Student: Here is a starting antibody Fv, designed against ribosomal protein S14 from Burkholderiaceae.

Target: MKPPHSLPVLDPVDVHVEILERSETLLVVRWVEPGRCHYGEQRWRRRFAQRTGTCALSRQVIHRGDEVFRPAERPAPANAGAMISAAEVLGHSDGK

Starting design: VH: EVQLVESGGGLVQPGGSLRLSCAASGFSISNFIMHWVRQAPGKGLEWVASIDPFNGRTSYADSVKGRFTISADTSKNTAYLQMNSLRAEDTAVYYCARSRPILTPRGPGTGPFDYWGQGTLVTVSS VL: DIQMTQSPSSLSASVGDRVTITCRASQSIGNDLAWYQQKPGKAPKLLIYSASSLASGVPSRFSGSRSGTDFTLTISSLQPEDFATYYCQQYYSSRITFGQGTKVEIK

Predicted complex (target, then binder):
Amino acid sequence: MKPPHSLPVLDPVDVHVEILERSETLLVVRWVEPGRCHYGEQRWRRRFAQRTGTCALSRQVIHRGDEVFRPAERPAPANAGAMISAAEVLGHSDGK
Amino acid sequence: EVQLVESGGGLVQPGGSLRLSCAASGFSISNFIMHWVRQAPGKGLEWVASIDPFNGRTSYADSVKGRFTISADTSKNTAYLQMNSLRAEDTAVYYCARSRPILTPRGPGTGPFDYWGQGTLVTVSS
Amino acid sequence: DIQMTQSPSSLSASVGDRVTITCRASQSIGNDLAWYQQKPGKAPKLLIYSASSLASGVPSRFSGSRSGTDFTLTISSLQPEDFATYYCQQYYSSRITFGQGTKVEIK
Repeated sequence: MKPPHSLPVLDPVDVHVEILERSETLLVVRWVEPGRCHYGEQRWRRRFAQRTGTCALSRQVIHRGDEVFRPAERPAPANAGAMISAAEVLGHSDGK
Repeated sequence: EVQLVESGGGLVQPGGSLRLSCAASGFSISNFIMHWVRQAPGKGLEWVASIDPFNGRTSYADSVKGRFTISADTSKNTAYLQMNSLRAEDTAVYYCARSRPILTPRGPGTGPFDYWGQGTLVTVSS
Repeated sequence: DIQMTQSPSSLSASVGDRVTITCRASQSIGNDLAWYQQKPGKAPKLLIYSASSLASGVPSRFSGSRSGTDFTLTISSLQPEDFATYYCQQYYSSRITFGQGTKVEIK
């Protein structure tokens, strides 16, 4: 029996993500998902994943409790369920 | 109004050192990737180095690796290029440029270079 | 590294001509291709990004296209201010590379 979140990930999506502003806890992005949604300026906040899912860019598995960035806009945007691993956003540098 | 102003160019002997500065205004360099691109007299553009000031990540062209160091000081909103062990083939106009960081399936990446400075001339006499 | 090969190296043209410049990548780069215009003594200026998107303030006579690893910059009707050198640039890799340039001169 497969775990619920080992099911096939969503079809590959050609998502373009530009970082407009960033900090340890807030990310402002431009999100372009052809054929679905386009946000010119969308706030994302650092949170713990509330469920297992996949990273919107790398397609790696995200486990419940992992640190992620998620859209934090009201009303809920079309990509409200998207998660991006915080490690992928923040990168690694000396002393961080 | 976005501006990038390079300084620190000049005449230097082979083996010498110079430090270039790129002072940015109209934006915070912590939100962008900063680049140095050079152009030898009568020649094309050659990328030299890039830095993401947010996390300190750098990359270098093979022709300068080990000799040049790119750095940034976000409190001064300025990027730098420390050039050591200079050679005649380093003679060029040095441009500073910026790009937006992007996220790709392969990891962090860069967008196009949307703004450039006026350049500063470095001459390494042979 | 990804090599960017431009052709031609130079061309002569008259005002009103349709001008086409090509750039070939040594491997797939998707649409991560920019075109720059540079006039003597000036910094390069971004014209096209993402292979075909016009940068802000760039006249509509400029256009870009892609076929596989071949990229084209077209100027539909050359104006006096368009005599310059043009560079393609890939930004697919963090190791940025430019084409060698194409000088557009007055015939």

How does it sit?

Tutor: Every structure and outcome here is a computed prediction, untested by experiment. Numbering runs sequentially along each chain. The heavy chain makes the contacts, with no light-chain residue involved. In CDR-H3, heavy-chain Pro101 and Leu103 form backbone hydrogen bonds with a target strand at Ile19 and Val17. In CDR-H2, heavy-chain Asp52 makes a salt bridge with target Arg22, and Phe54 lies alongside. In CDR-H1, heavy-chain Asn31 rests against target Glu21.

Student: Heavy-chain Pro108, in CDR-H3, only grazes target Glu88. What does Pro108Lys do?

Tutor: It is predicted to be harmful. The lysine meets Glu88 and hydrogen-bonds to its backbone, but heavy-chain Leu103 loses target Val89. The new bond may not repay the disturbance to this loop, so the parent sequence stays.

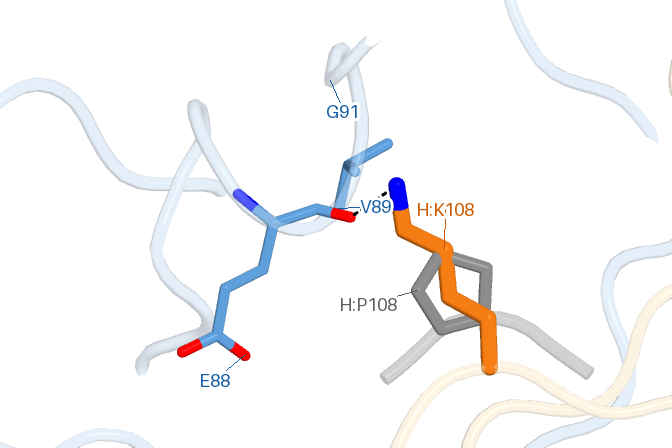
Heavy-chain Pro108Lys near target Glu88, Val89 and Gly91, with the old side chain gray, the new one orange and target residues blue. Only one of the repeated predictions is pictured each time, with dashes for its possible hydrogen bonds; the description keeps to bonds found in a majority of the models.

Student: Heavy-chain Pro101 has its backbone bond to target Ile19 and packs against Ile19 and Arg22. What about Pro101Ile?

Tutor: This substitution is predicted to be helpful and enters the parent sequence. Isoleucine keeps the bond and packing at Ile19. Heavy-chain Asn55 gains target Gly91, while contacts with target Arg22, Leu20 and Val89 drop away. That exchange hardly explains the gain, but isoleucine favors extended backbones and may suit pairing with a strand.

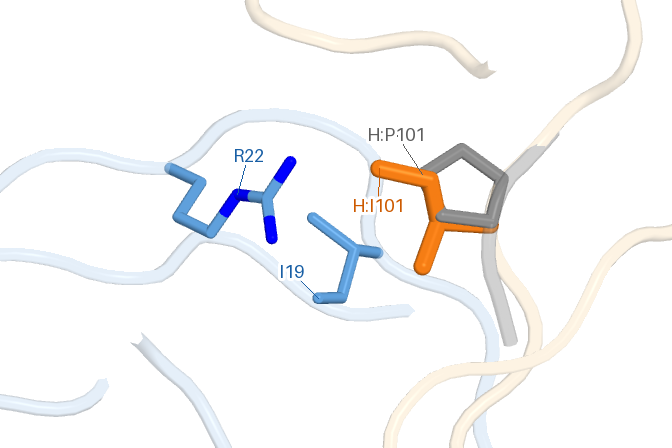
Heavy-chain Pro101Ile beside target Ile19 and Arg22.

Student: Heavy-chain Asp52 pairs with target Arg22, and Pro108 now touches target Val89. How does Asp52Val + Pro108Gln fare?

Tutor: The pair is predicted to be very harmful, leaving no reliable placement on the target. Valine cannot make the salt bridge, a plausible cause, though the glutamine's share cannot be separated out.

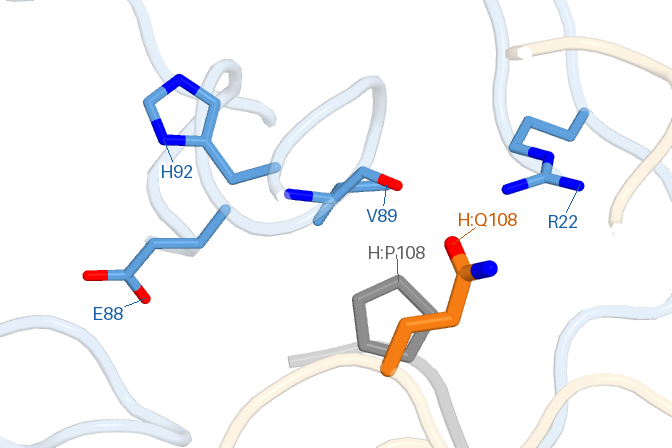
Heavy-chain Pro108Gln, overlaid on the earlier pose, near target Arg22, Glu88, Val89 and His92.

Student: And heavy-chain Ile102Leu, where the CDR-H3 isoleucine lies against target Glu18?

Tutor: That is predicted to be harmless, with no real gain, so the parent sequence keeps isoleucine. Leucine also rests on Glu18, and heavy-chain Leu103 regains target Val89. Here the two similar side chains seem to do the same job.

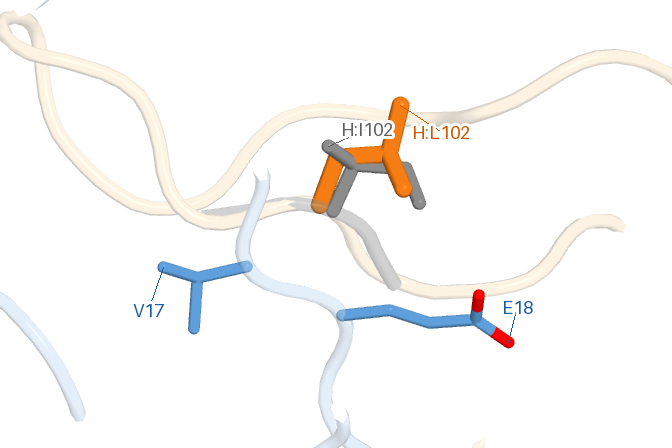
Heavy-chain Ile102Leu beside target Val17 and Glu18.

Student: Heavy-chain Gly107, in CDR-H3, has no consistent target contact. What happens with Gly107Asp?

Tutor: It is predicted to be severely harmful, and the binding arrangement becomes uncertain. The loop may need glycine's flexibility, or aspartate may be repelled by nearby target Glu88 and Asp94.

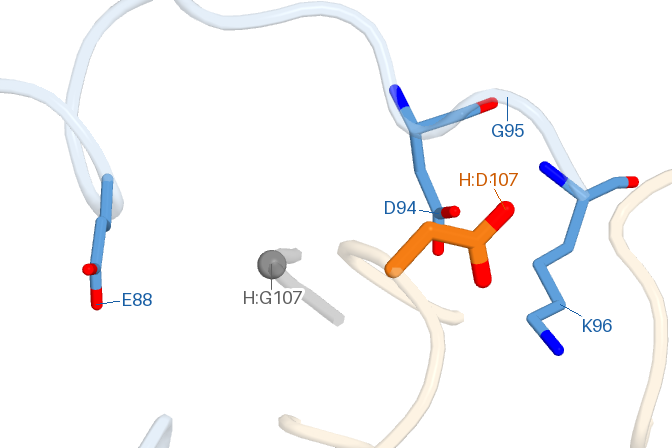
Heavy-chain Gly107Asp, overlaid on the earlier pose, near target Glu88, Asp94, Gly95 and Lys96.

Student: Heavy-chain Ser30, in CDR-H1, bonds through its backbone to target Arg22. Heavy-chain Leu103 pairs with target Val17 and packs on Val17, Ile19 and Leu57. What of Ser30Asn + Leu103Ser?

Tutor: Together they are predicted to be helpful, and both join the parent sequence. Both backbone bonds survive. Ser103 gives up Ile19 but adds a side-chain hydrogen bond to Val17's backbone. Heavy-chain Asn31 contacts target Glu21, and heavy-chain Pro108 settles against target Leu57 and Ser58. The smaller serine may let the loop fit more closely, but neither substitution can be credited alone.

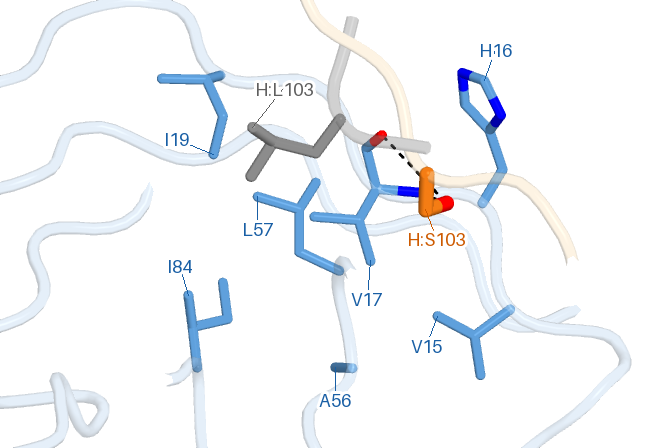
Heavy-chain Leu103Ser among target Val15, His16, Val17, Ile19, Ala56, Leu57 and Ile84.

Student: Heavy-chain Thr104, in CDR-H3, brushes target Leu57 and Arg59. How about Thr104Ile?

Tutor: The prediction is that it is harmful, so threonine stays. Isoleucine only skims target Leu57, Ser58 and Arg59, although heavy-chain Pro108 picks up target Glu88. A hydrophobic side chain with so little to bury against probably suits this spot less than a polar one.

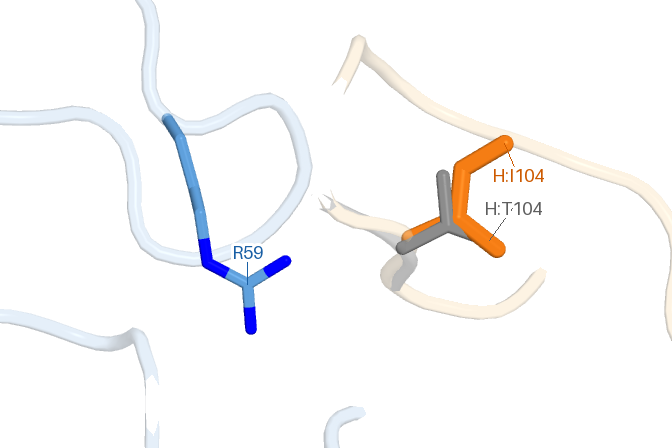
Heavy-chain Thr104Ile near target Arg59.

Student: Heavy-chain Phe54 packs against target Arg22, Ser23 and Leu90. What does Phe54Tyr do?

Tutor: Tyrosine is predicted to be helpful and is carried forward. Its ring lies against target Arg22, Leu90 and His92, and it hydrogen-bonds to both the backbone and side chain of target Glu24. The hydroxyl apparently finds polar partners while the aromatic packing is retained.

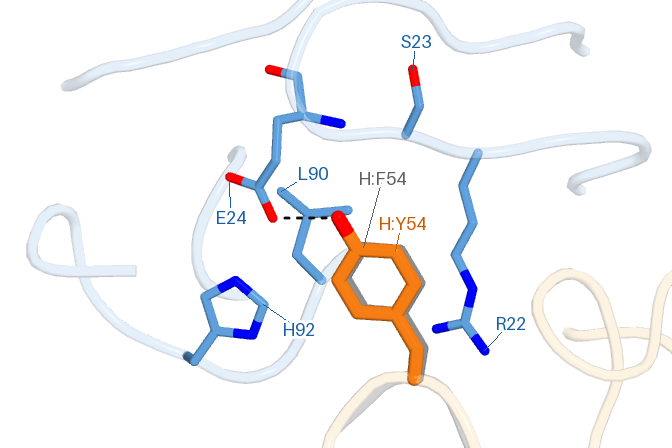
Heavy-chain Phe54Tyr among target Arg22, Ser23, Glu24, Leu90 and His92.

Student: In CDR-H2, heavy-chain Arg57 touches target Gly91 and hydrogen-bonds to its backbone. And Arg57Ala?

Tutor: It is predicted to be harmful, and arginine remains. Alanine makes no lasting contact. Heavy-chain Tyr54 also loses its bond to target Glu24's backbone, and heavy-chain Ile101 leaves target Leu57, suggesting that the long side chain steadies its surroundings.

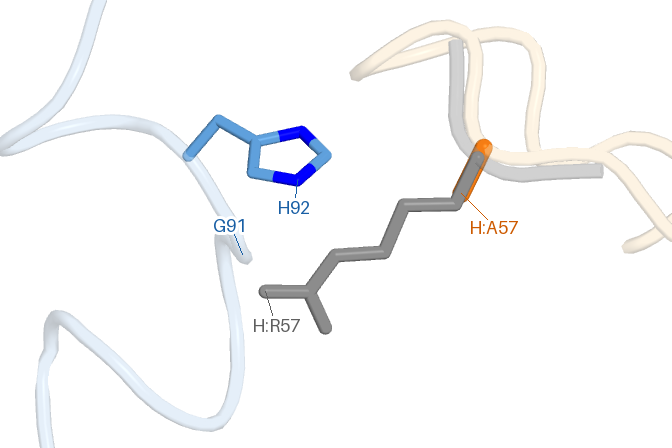
Heavy-chain Arg57Ala near target Gly91 and His92.

Student: Heavy-chain Ile101 pairs with target Ile19 and packs on Ile19 and Leu57. What about Ile101Tyr?

Tutor: This variant is predicted to be strongly harmful. Tyrosine keeps the Ile19 contacts, but trades Leu57 for target Val89 and a hydrogen bond to target Glu88's backbone. The ring is probably too bulky for the space isoleucine fills, whatever bond it adds.

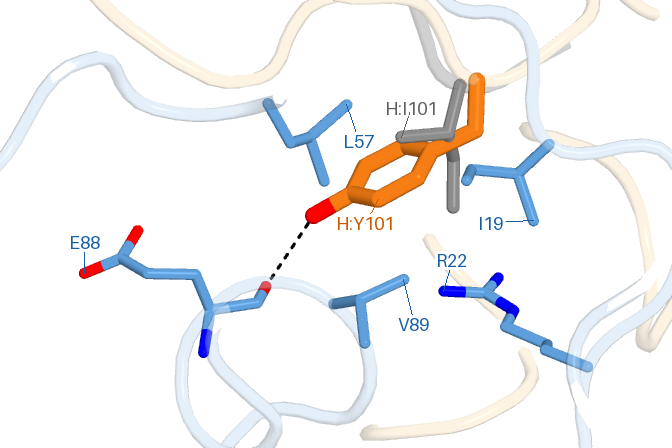
Heavy-chain Ile101Tyr among target Ile19, Arg22, Leu57, Glu88 and Val89.

Student: Heavy-chain Tyr54 bonds to target Glu24 and lies against Arg22, Leu90 and His92. How does Tyr54Arg fare?

Tutor: Arginine is predicted to be very harmful, and no dependable pose emerges. Although it could in principle pair with Glu24, it removes the ring and brings positive charge close to Arg22, either of which could be responsible.

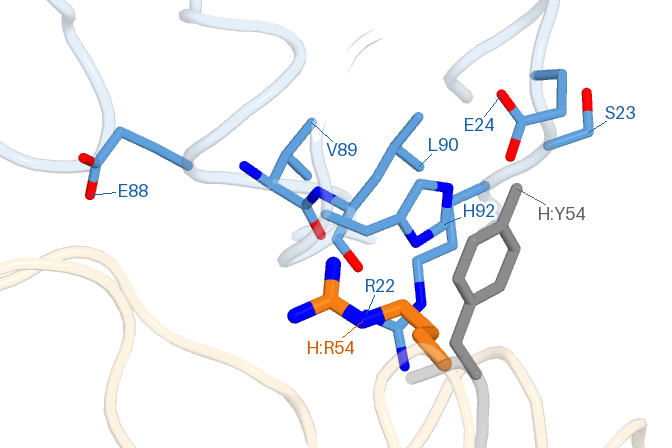
Heavy-chain Tyr54Arg, overlaid on the earlier pose, near target Arg22, Ser23, Glu24, Leu90 and His92.

Student: Heavy-chain Asn31 touches target Glu21 and hydrogen-bonds to target Arg22's backbone. What happens with Asn31Leu?

Tutor: The substitution is predicted to be highly harmful. Leucine touches both residues but cannot make that bond. Heavy-chain Tyr54 loses target Glu24's backbone and heavy-chain Arg57 loses target Gly91, so the asparagine may help position CDR-H2 as well.

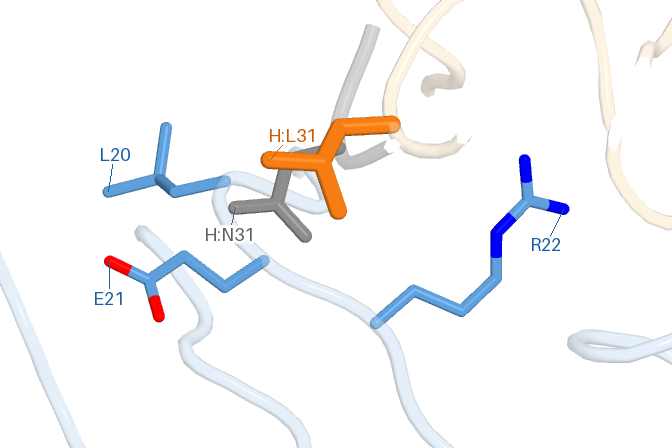
Heavy-chain Asn31Leu beside target Leu20, Glu21 and Arg22.

Student: Heavy-chain Ser103 bonds to target Val17 through backbone and side chain, and packs on Val17 and Leu57. Heavy-chain Thr104 grazes target Leu57 and Arg59. What of Ser103Ile + Thr104Pro?

Tutor: The combination is predicted to be very harmful. Ile103 keeps the backbone pairing and Leu57 but loses the side-chain bond and packing at Val17, while Pro104 just skims Leu57. Heavy-chain Arg100, Ile101 and Pro108 each lose a contact too. Added bulk, proline's rigidity or both may distort the loop.

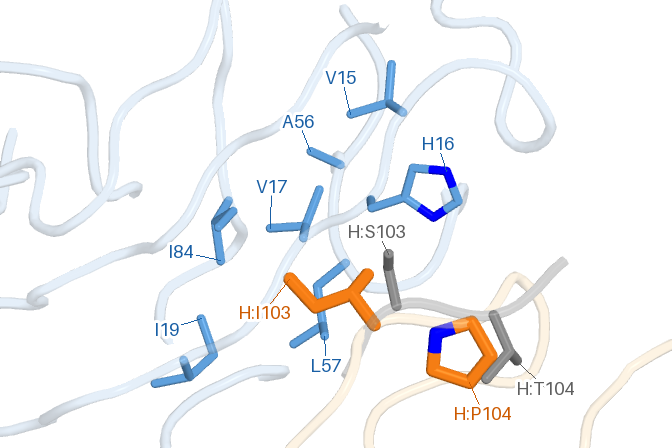
Heavy-chain Ser103Ile + Thr104Pro near target Val15, His16, Val17, Ile19, Ala56 and Leu57.

Student: Heavy-chain Ile102 still rests on target Glu18. What does Ile102Leu do in the current parent sequence?

Tutor: Here it is predicted to be harmful. Leucine only brushes target Val17, Glu18 and Leu57. Heavy-chain Thr104 gains a backbone bond to target Arg59, but packing on target Gly91, Leu20 and Leu57 is lost elsewhere. The substitutions adopted since the earlier variant may have made the loop less tolerant, so isoleucine stays.

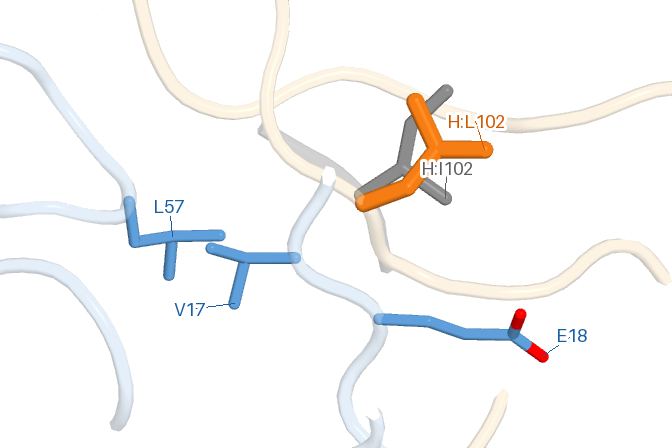
Heavy-chain Ile102Leu near target Val17, Glu18 and Leu57.

Student: Heavy-chain Asn55, in CDR-H2, hydrogen-bonds to target Leu90's backbone and touches Gly91. And Asn55Phe?

Tutor: Phenylalanine is predicted to be severely harmful. It packs on both residues without the bond. Heavy-chain Tyr54 loses target Glu24's backbone, and heavy-chain Arg57 loses Gly91. The ring probably crowds a spot where the target's backbone needs a polar partner.

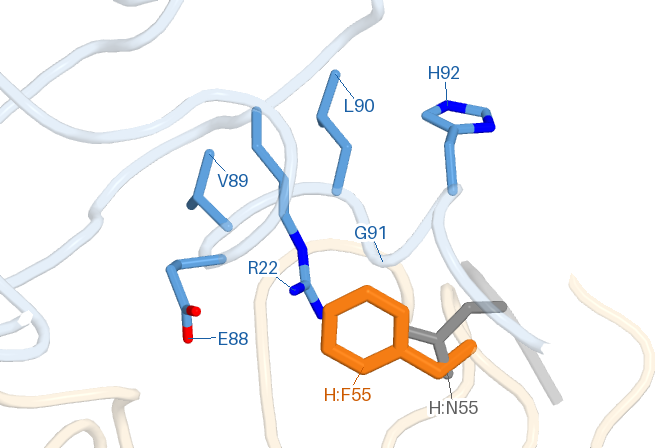
Heavy-chain Asn55Phe near target Arg22, Val89, Leu90, Gly91 and His92.

Student: Heavy-chain Phe32, in CDR-H1, lightly touches target Arg22, and heavy-chain Ser103 has its bonds to target Val17 and packing on Leu57. How about Phe32Tyr + Ser103Asp?

Tutor: This pair is predicted to be strongly harmful, with no trustworthy arrangement of the complex. Aspartate would put charge against hydrophobic residues and cannot donate serine's hydrogen bond. That is a reasonable suspect, but the tyrosine may contribute.

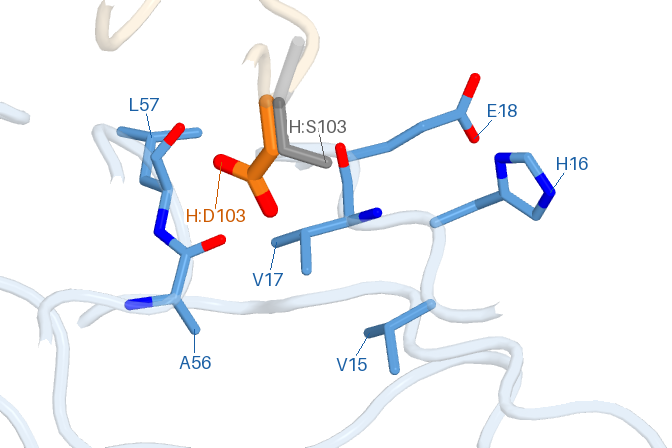
Heavy-chain Ser103Asp, overlaid on the earlier pose, near target Val15, His16, Val17, Glu18, Ala56 and Leu57.

Student: Back at heavy-chain Asn31, which touches target Glu21 and bonds to Arg22's backbone, what does Asn31Ile do?

Tutor: Like leucine, it is predicted to be very harmful. Only the Glu21 contact remains. Heavy-chain Asn55 gains packing on target Leu90, but heavy-chain Arg57 loses its bond to target Gly91. Both hydrophobic replacements lack the amide, which points to its hydrogen bond as the important feature.

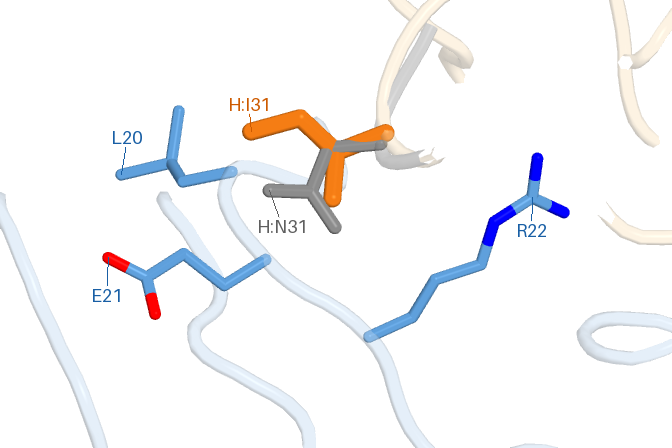
Heavy-chain Asn31Ile beside target Leu20, Glu21 and Arg22.

Student: Heavy-chain Pro108 now lies against target Leu57 and Ser58. What does Pro108Lys do in this setting?

Tutor: It is predicted to be helpful and joins the parent sequence. Lysine keeps both contacts, hydrogen-bonds to target Glu88's backbone and pairs its own backbone with Leu57. Heavy-chain Thr104 adds a backbone bond to target Arg59. Unlike proline, lysine has a backbone NH to donate. The earlier lysine variant lacked the Leu57 bond, so the intervening substitutions probably brought the loop within reach.

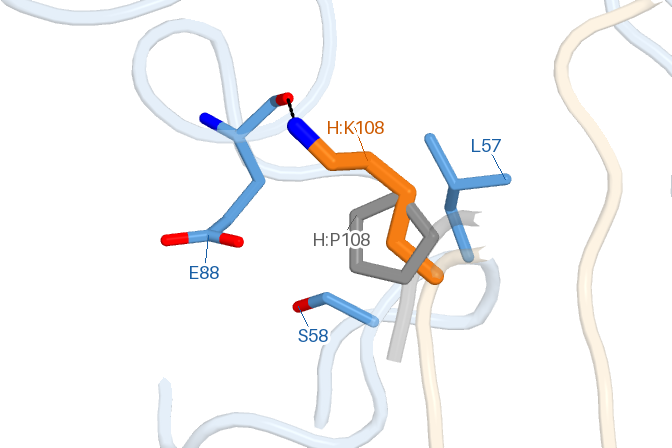
Heavy-chain Pro108Lys beside target Leu57, Ser58 and Glu88.

Student: Which design comes out best overall?

Tutor: That last variant, carrying heavy-chain Ser30Asn + Phe54Tyr + Pro101Ile + Leu103Ser + Pro108Lys. It is predicted to be far better than the start, with a confidently modelled interface.

Final design: VH: EVQLVESGGGLVQPGGSLRLSCAASGFSINNFIMHWVRQAPGKGLEWVASIDPYNGRTSYADSVKGRFTISADTSKNTAYLQMNSLRAEDTAVYYCARSRIISTPRGKGTGPFDYWGQGTLVTVSS VL: DIQMTQSPSSLSASVGDRVTITCRASQSIGNDLAWYQQKPGKAPKLLIYSASSLASGVPSRFSGSRSGTDFTLTISSLQPEDFATYYCQQYYSSRITFGQGTKVEIK

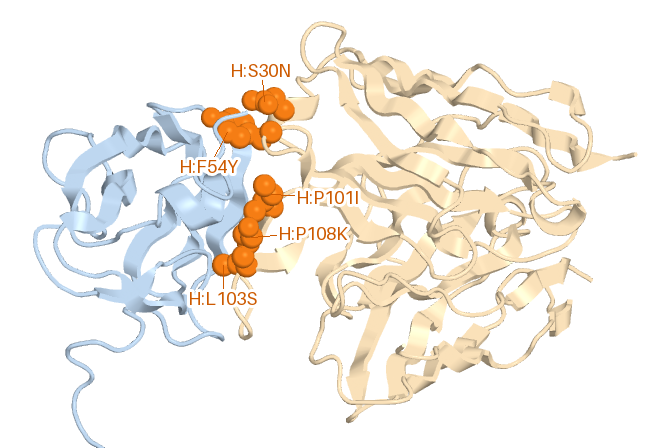
The whole final complex, with the target pale blue, the binder pale orange and the side chains that differ from the start as orange spheres.

Student: What does this target want from a binder?

Tutor: The predictions favor a CDR-H3 that pairs its backbone with the target strand at Val17 and Ile19. They favor isoleucine at heavy-chain 101 and 102, a small polar threonine at 104 and glycine at 107. Serine fits at heavy-chain 103, though its benefit appears only together with Asn30. Lysine at heavy-chain 108 is favored once the loop lies against target Leu57.

Around target Arg22, they favor heavy-chain Asn31 bonding to the backbone, Asp52 supplying the opposite charge and Tyr54 packing while reaching target Glu24. Heavy-chain Asn55 provides a polar partner for target Leu90's backbone. Heavy-chain Arg57 is preferred to alanine, although its Gly91 contact is absent from the final model.

They disfavor hydrophobic replacements for heavy-chain Asn31, Asn55 and Thr104, a bulky ring at 101, arginine at 54 and aspartate at 107. Above all, they favor hydrogen bonds to the target's backbone that leave the neighboring contacts intact.